The target is PilT, a pilus retraction motor protein from Pseudomonadota, or possibly one domain of it: MRLLLDTHVLLWWLGDSPRLGPKARACFQRNDDELYASIVSLWEVAIKSRTGKIDATASLVAAHLADSAIPILPVELGHLNLLEQLPLIHRDPFDRMLVAQSLALSATIMTDDAMIGAYGVPTIAARE

The starting binder is a 121-residue nanobody: EVQLLESGGGLVQPGGSLRLSCAASGFTVRDYRMSWVRQAPGKGPEWVSGISLFEGYTYYAASVKGRFTISRDNSKNTLYLQMNSLRAEDTAVYYCARLIRRRGGNLYVPRGQGTLVTVSS

The two are predicted to dock like this:
């Protein structure tokens, strides 16, 4: 199964947050699933780090992803085309791009955000 | 260049206390999962304690829980292990290490030269 990780899941995994549930943690330890991060999550980290909302840098997140052999998906034109077709369910540009990328990759998003699920894309809960 | 320097080991009687230090350079301790690992003479390495990056959640092996406390001082870029109620079985060379999480298992990198703790009457 292809899993696309949302930004909070990445941060919970890095910081050993108890919010990341045991099923989600097992995905990071096994080789059964293809794990992907998005450059858009690193973009969100960079913006929110500048304002103090996230206590991490994009460079630090990227280094840990590389150590864990988790690829970072770039933004491609096809992702933008899908983004333009998404219904206007909510205003989070990072989440909306993540949804577009999941459609392009035929991936399931690991997230607890119900707004992402409202787009009708497959999701897996991170807190369980 | 990443370097770790352990210190604070020595000879102590059972029931005694020691505080180990690990001075780090070339990286920021807060930004990595850090661990203490020990190796008793003639035995393989044993994980002792760990501290997560960011908020610093702490973890302990069952053999040391309640007696040892891991901590860090980010202003000094230094990791600590406070060891209380020491026992003869705590005799070992103690190392600090970055713990790198990989799919399929953890890797301890880099590791210093260690500091010897001897608990003897």
């Amino acid at each position: 199964m292809r899993l696309l990780l949302d930004t909070h899941v990445l941060l919970w995994w890095l910081g050993d947050s108890p919010r990341l549930g045991p099923k989600a943690r097992a995905c990071f330890q096994r080789n059964d699933d293809e794990l992907y991060a998005s450059i858009v999550s690193l973009w969100e980290v960079a913006i929110k780090s500048r304002t103090g909302k996230i206590d991490a840098t994009a460079s630090l997140v990227a280094a840990h992803l590389a150590d864990s052999a988790i690829p970072i998906l770039p933004v491609e034109l096809g992702h933008l085309n899908l983004l333009e077709q998404l219904p206007l369910i909510h205003r989070d540009p990072f989440d909306r791009m993540l949804v577009a990328q999941s459609l392009a990759l035929s991936a399931t998003i690991m997230t607890d955000d119900a707004m992402i699920g409202a787009y009708g894309v497959p999701t897996i809960a991170a807190r369980e | 260049e990443v370097q770790l320097l352990e210190s604070g080991g020595g000879l102590v009687q059972p029931g005694g206390s020691l505080r180990l230090s690990c001075a780090a350079s070339g990286f920021t301790v807060r930004d990595y999962r850090m661990s203490w690992v020990r190796q008793a003479p003639g035995k393989g390495p044993e994980w002792v304690s760990g501290i997560s990056l960011f908020e610093g959640y702490t973890y302990y092996a069952a053999s040391v829980k309640g007696r040892f406390t891991i901590s860090r001082d980010n202003s000094k870029n230094t990791l600590y292990l406070q060891m209380n109620s020491l026992r003869a079985e705590d005799t070992a060379v103690y190392y600090c290490a970055r713990l790198i999480r990989r799919r399929g298992g953890n890797l301890y990198v880099p590791r210093g030269q260690g500091t010897l703790v001897t608990v003897s009457s």

The site spans the target's Leu11 to Pro18, running from helix into loop, a stretch around Arg30, and Asp55 to Ser68. The binder's CDR1 and CDR2 lie against the first and last of these, while CDR3 reaches all three. Numbering is sequential along each chain, with no antibody scheme. All structures and binding effects are computed estimates, untested by experiment. Each trial mutates the best design so far, called the reference.

Trial 1 is Y32H/R103S. Binder Tyr32 rests against target His64, and Arg103 hydrogen-bonds to the target backbone at Arg30 and Asp33. The variant is a far weaker predicted hit than the reference. No reliable pose emerges, and the two mutations' effects cannot be separated.

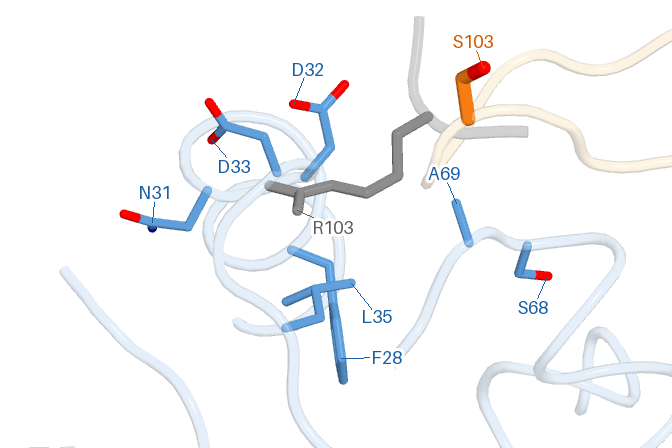
R103S near target Asn31, Asp33 and Leu35, with the old side chain gray, the new one orange and target residues blue. These views use one predicted model apiece and draw its polar contacts as dashes; a bond that most other predictions lack is treated as absent in the text.

Trial 2, T28R/E55Y/L99V, changes three binder residues that lack stable target contacts. This variant is predicted to bind more tightly and becomes the reference. Tyr55 lies against target Leu11, Trp12, Gly15 and Ser17, while Arg28 and Val99 stay unengaged. Elsewhere, binder Arg103 gains hydrogen bonds to the target backbone and Arg33 loses its own. The ring may help by covering nonpolar surface, but its share is not isolated.

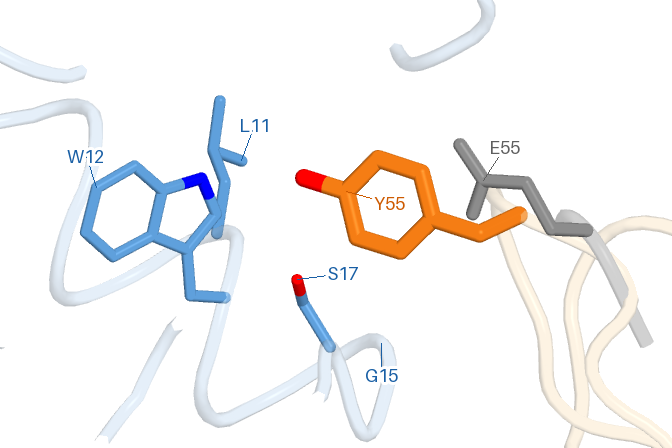
E55Y beside target Leu11, Trp12, Gly15 and Ser17.

Trial 3, Y55G/I100L, replaces that tyrosine and the isoleucine touching target Asp67. With these mutations, affinity is expected to fall. Gly55 makes no lasting contact, Leu100 only grazes Asp67, and binder Ser52 loses its hydrogen bond to target Gly15. Glycine may loosen CDR2, though the leucine could contribute.

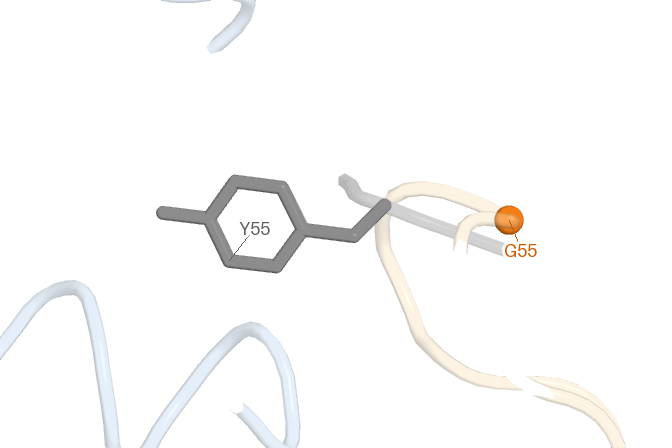
Y55G, with the old binder laid onto the new pose.

Trial 4 is Y59W/R101K. Both old residues engage target Asp16, and Arg101 also touches target Trp13 and sits near the positive Arg25. Calculations indicate that the pair favors complex formation, so both carry forward. Trp59 leans on Asp16 without tyrosine's hydrogen bond. Lys101 keeps the Asp16 salt bridge and adds contact with target Leu14 and a backbone hydrogen bond to Ser68. Less repulsion from Arg25 is one possible benefit.

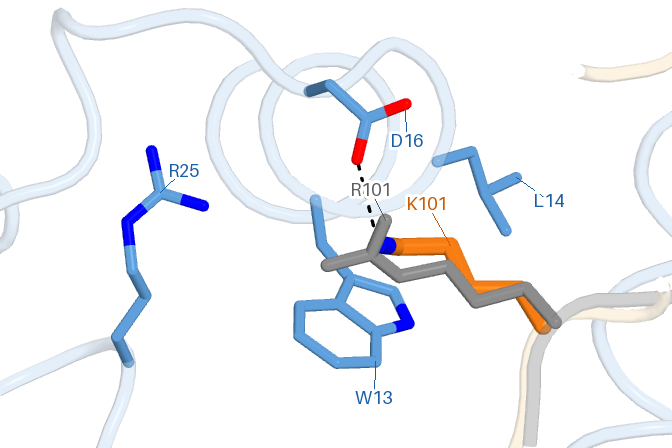
R101K among target Trp13, Leu14, Asp16 and Arg25.

Trial 5, K101D, reverses the charge facing target Asp16. The modeled variant associates less readily than the reference. Asp101 pairs with target Arg30 instead and gives up the lysine's contacts. A short acid probably cannot replace a long chain that offers both nonpolar packing and a positive tip.

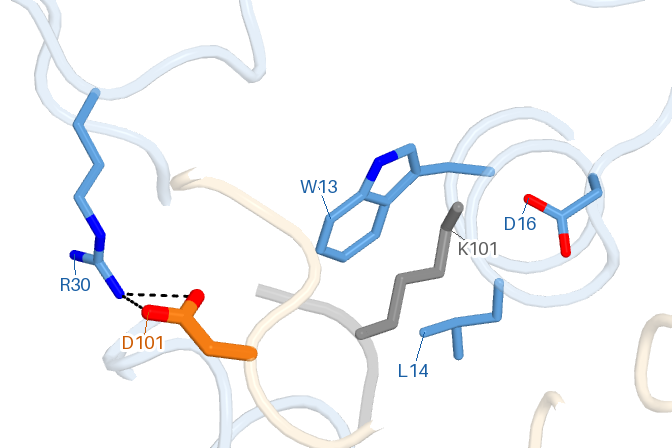
K101D with target Trp13, Leu14, Asp16 and Arg30.

Trial 6 is D31E/S52R/L53F. Binder Asp31 meets target Leu60 and His64, Ser52 bonds to the Gly15 backbone, and Leu53 nestles against Leu14, Gly15 and His64. The result is a much weaker predicted hit. It has no dependable pose; three larger side chains may simply crowd the interface.

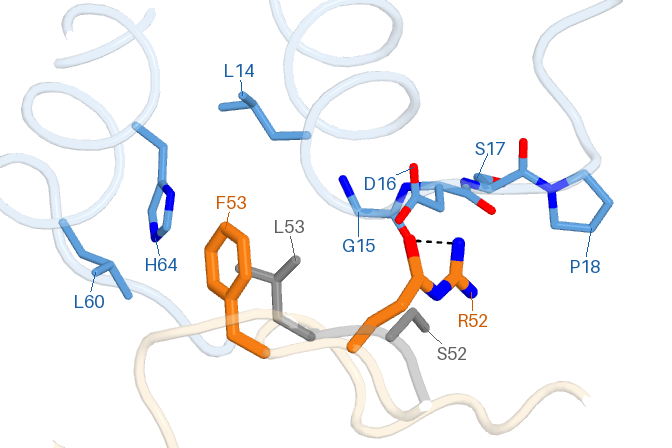
S52R/L53F near target Leu14, Gly15, Asp16 and His64.

Trial 7, F54P, replaces a CDR2 ring lying against target Leu11, Leu14 and Ala56. This variant is predicted to bind far less tightly and cannot be placed with confidence. Proline likely sacrifices hydrophobic packing and may also distort the loop.

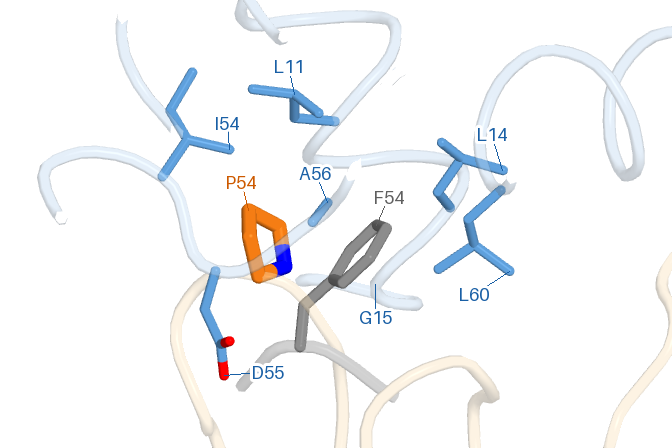
F54P beside target Leu11, Leu14, Ala56 and Leu60.

Trial 8 is Y55G/K101R. Binder Tyr55 covers target Trp12, Gly15 and Ser17, while Lys101 pairs with Asp16. Should the binder carry both mutations, its expected affinity drops sharply. There is no trustworthy pose to inspect, though a second setback involving Gly55 fits the idea of an overly flexible CDR2.

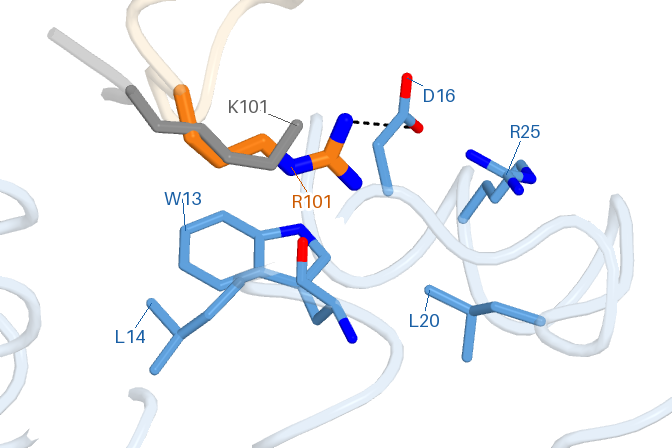
K101R near target Trp13, Leu14, Asp16 and Arg25.

Trial 9, Y55E/K101R, replaces the same ring and salt-bridging lysine. Calculations find it roughly neutral toward complex formation, and the reference stays. Glu55 holds no stable contact, but Arg101 keeps the salt bridge and bonds to the target backbone at Trp13 and Leu14, perhaps offsetting the lost ring. Only position 55 differs from trial 8, which suggests that glycine costs something beyond tyrosine's contacts.

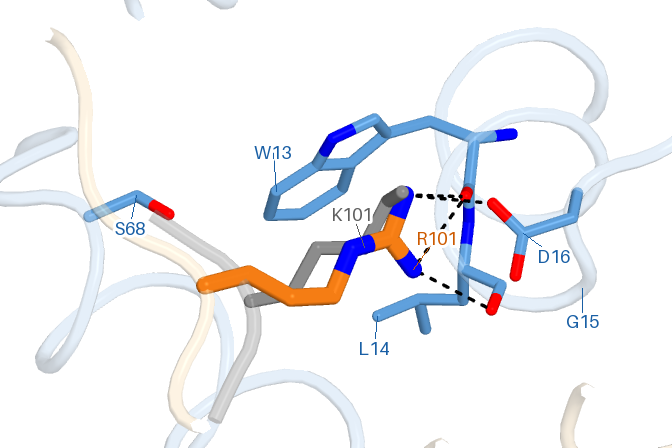
K101R with target Trp13, Leu14, Asp16 and Ser68.

Trial 10, I100F, enlarges the CDR3 residue resting on target Asp67. It gives a comparable predicted hit and is not kept. Phe100 only brushes Asp67, so this position probably depends little on a precise fit.

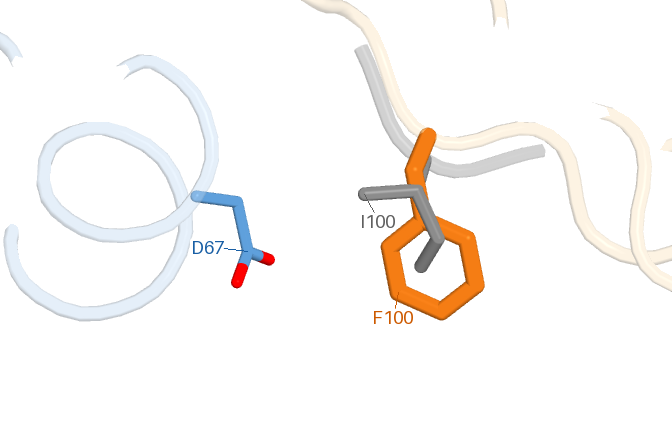
I100F beside target Asp67.

Trial 11, S52A/Y55I, removes the hydroxyl near target Gly15 and the ring against Trp12, Gly15 and Ser17. The variant is modeled as binding less tightly. Ala52 still touches target Asp16 but loses the Gly15 hydrogen bond, and Ile55 finds no lasting partner. Either loss could matter, and a nonpolar side chain alone does not appear to reproduce tyrosine's fit.

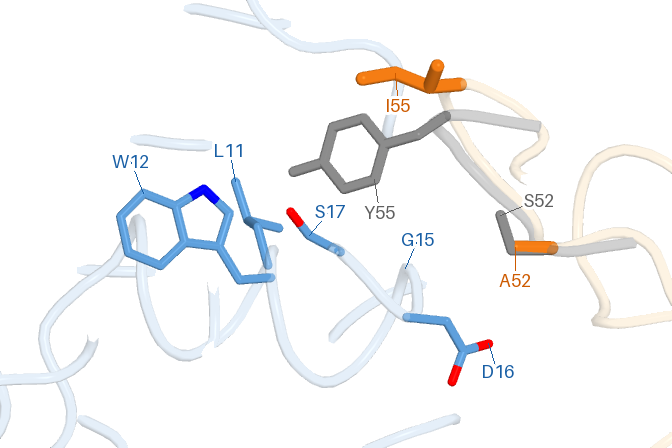
S52A/Y55I near target Trp12, Gly15, Asp16 and Ser17.

Trial 12, S52Y, changes only the serine that meets target Gly15 and Asp16. With tyrosine there, predicted affinity falls steeply. Tyr52 touches both residues without the hydrogen bond, while binder Leu53 loses contact with Gly15, and Tyr57 and Trp59 with Asp16. The bulky ring seems to displace its neighbors.

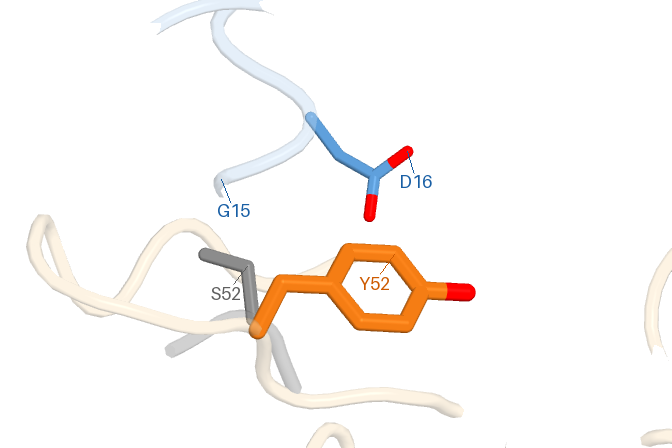
S52Y beside target Gly15 and Asp16.

Trial 13 is R103Y/G104S. Binder Arg103 bonds to the target backbone at Cys27, Phe28, Arg30 and Asp33, whereas Gly104 has no regular partner. Calculations indicate that the pair disfavors complex formation. Tyr103 retains packing against target Phe28 and Leu35 but none of those bonds, and Ser104 adds no contact. Arginine's ability to donate to several carbonyls at once is the likely missing piece.

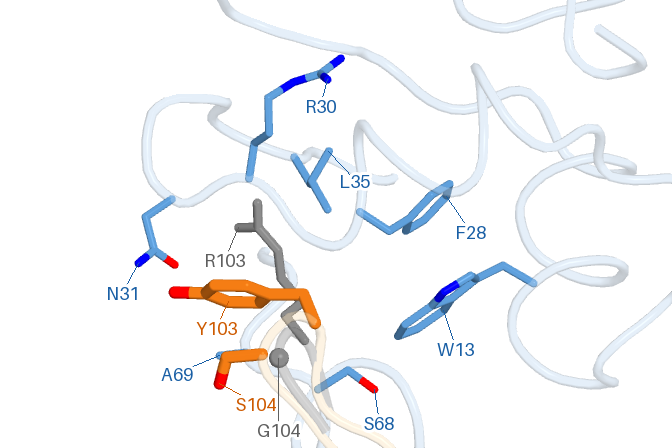
R103Y/G104S near target Trp13, Phe28, Arg30 and Leu35.

Trial 14, R33G, removes a CDR1 side chain that forms a salt bridge with target Asp16. The modeled variant associates more readily and becomes the reference. Gly33 makes no stable contact, and binder Leu53 and Tyr57 lose some packing, so the contacts do not explain the gain. Perhaps, with Lys101 already serving Asp16, burying another charge costs more than it returns.

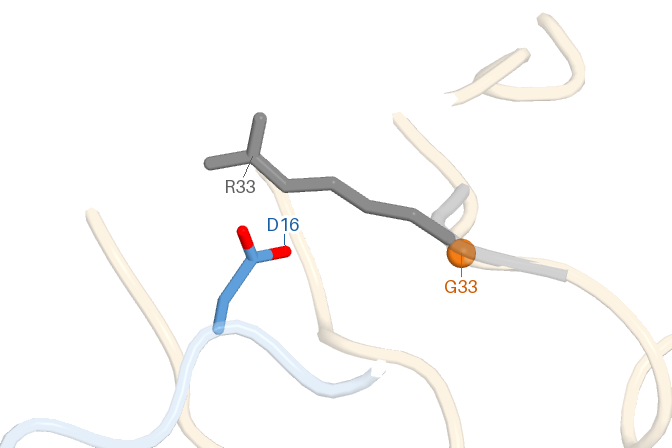
R33G beside target Asp16.

Trial 15 is S52P/Y57E. Binder Ser52 bonds to target Gly15, and Tyr57 lies along Ser17 and Pro18. This is a far weaker predicted hit. Pro52 touches Ser17, Glu57 forms a salt bridge with target Arg19, and binder Tyr55, Ile100 and Arg103 all lose contacts. The new charge pair apparently cannot repay the lost hydrogen bonding and packing.

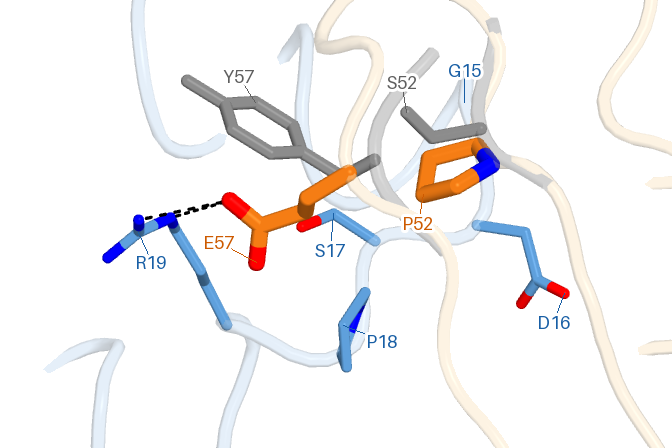
S52P/Y57E near target Gly15, Ser17, Pro18 and Arg19, with the old binder laid onto the new pose.

The best design overall comes from trial 14, carries T28R/R33G/E55Y/Y59W/L99V/R101K, and is predicted to bind far better than the start, with a confidently modeled interface: EVQLLESGGGLVQPGGSLRLSCAASGFRVRDYGMSWVRQAPGKGPEWVSGISLFYGYTWYAASVKGRFTISRDNSKNTLYLQMNSLRAEDTAVYYCARVIKRRGGNLYVPRGQGTLVTVSS

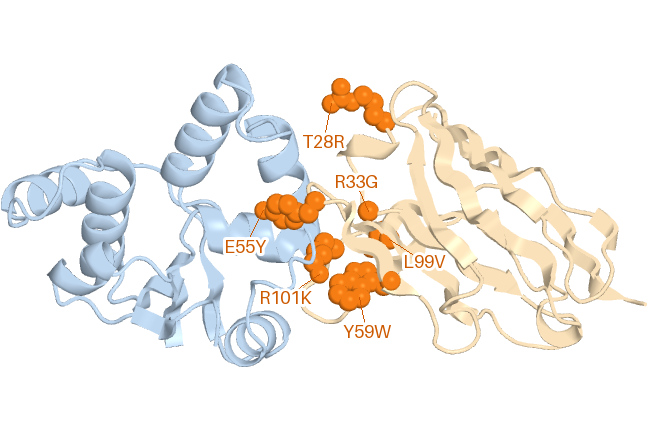
The final complex, with the target pale blue, the binder pale orange and side chains that differ from the start as orange spheres.

For this target, the predictions favor a CDR2 that fits closely around target Leu11 to Pro18. That means a small hydrogen-bond donor at binder position 52 and a hydrophobic ring at 54. Tyrosines at 55 and 57 extend the packing, although Glu55 is tolerated alongside Arg101. In CDR3, they favor a long positive side chain at 101 for target Asp16 and arginine at 103 for the target backbone from Cys27 to Asp33, while position 100 accepts isoleucine or phenylalanine. CDR1 keeps its contacts with target Asp55, Leu60 and His64, and does better with glycine than arginine at 33.

The modeled results argue against bulk at binder position 52, proline at 54, glycine at 55 and an acid at 101. They also caution against judging a design by its salt bridges, since one can be lost in a better variant and gained in a much worse one.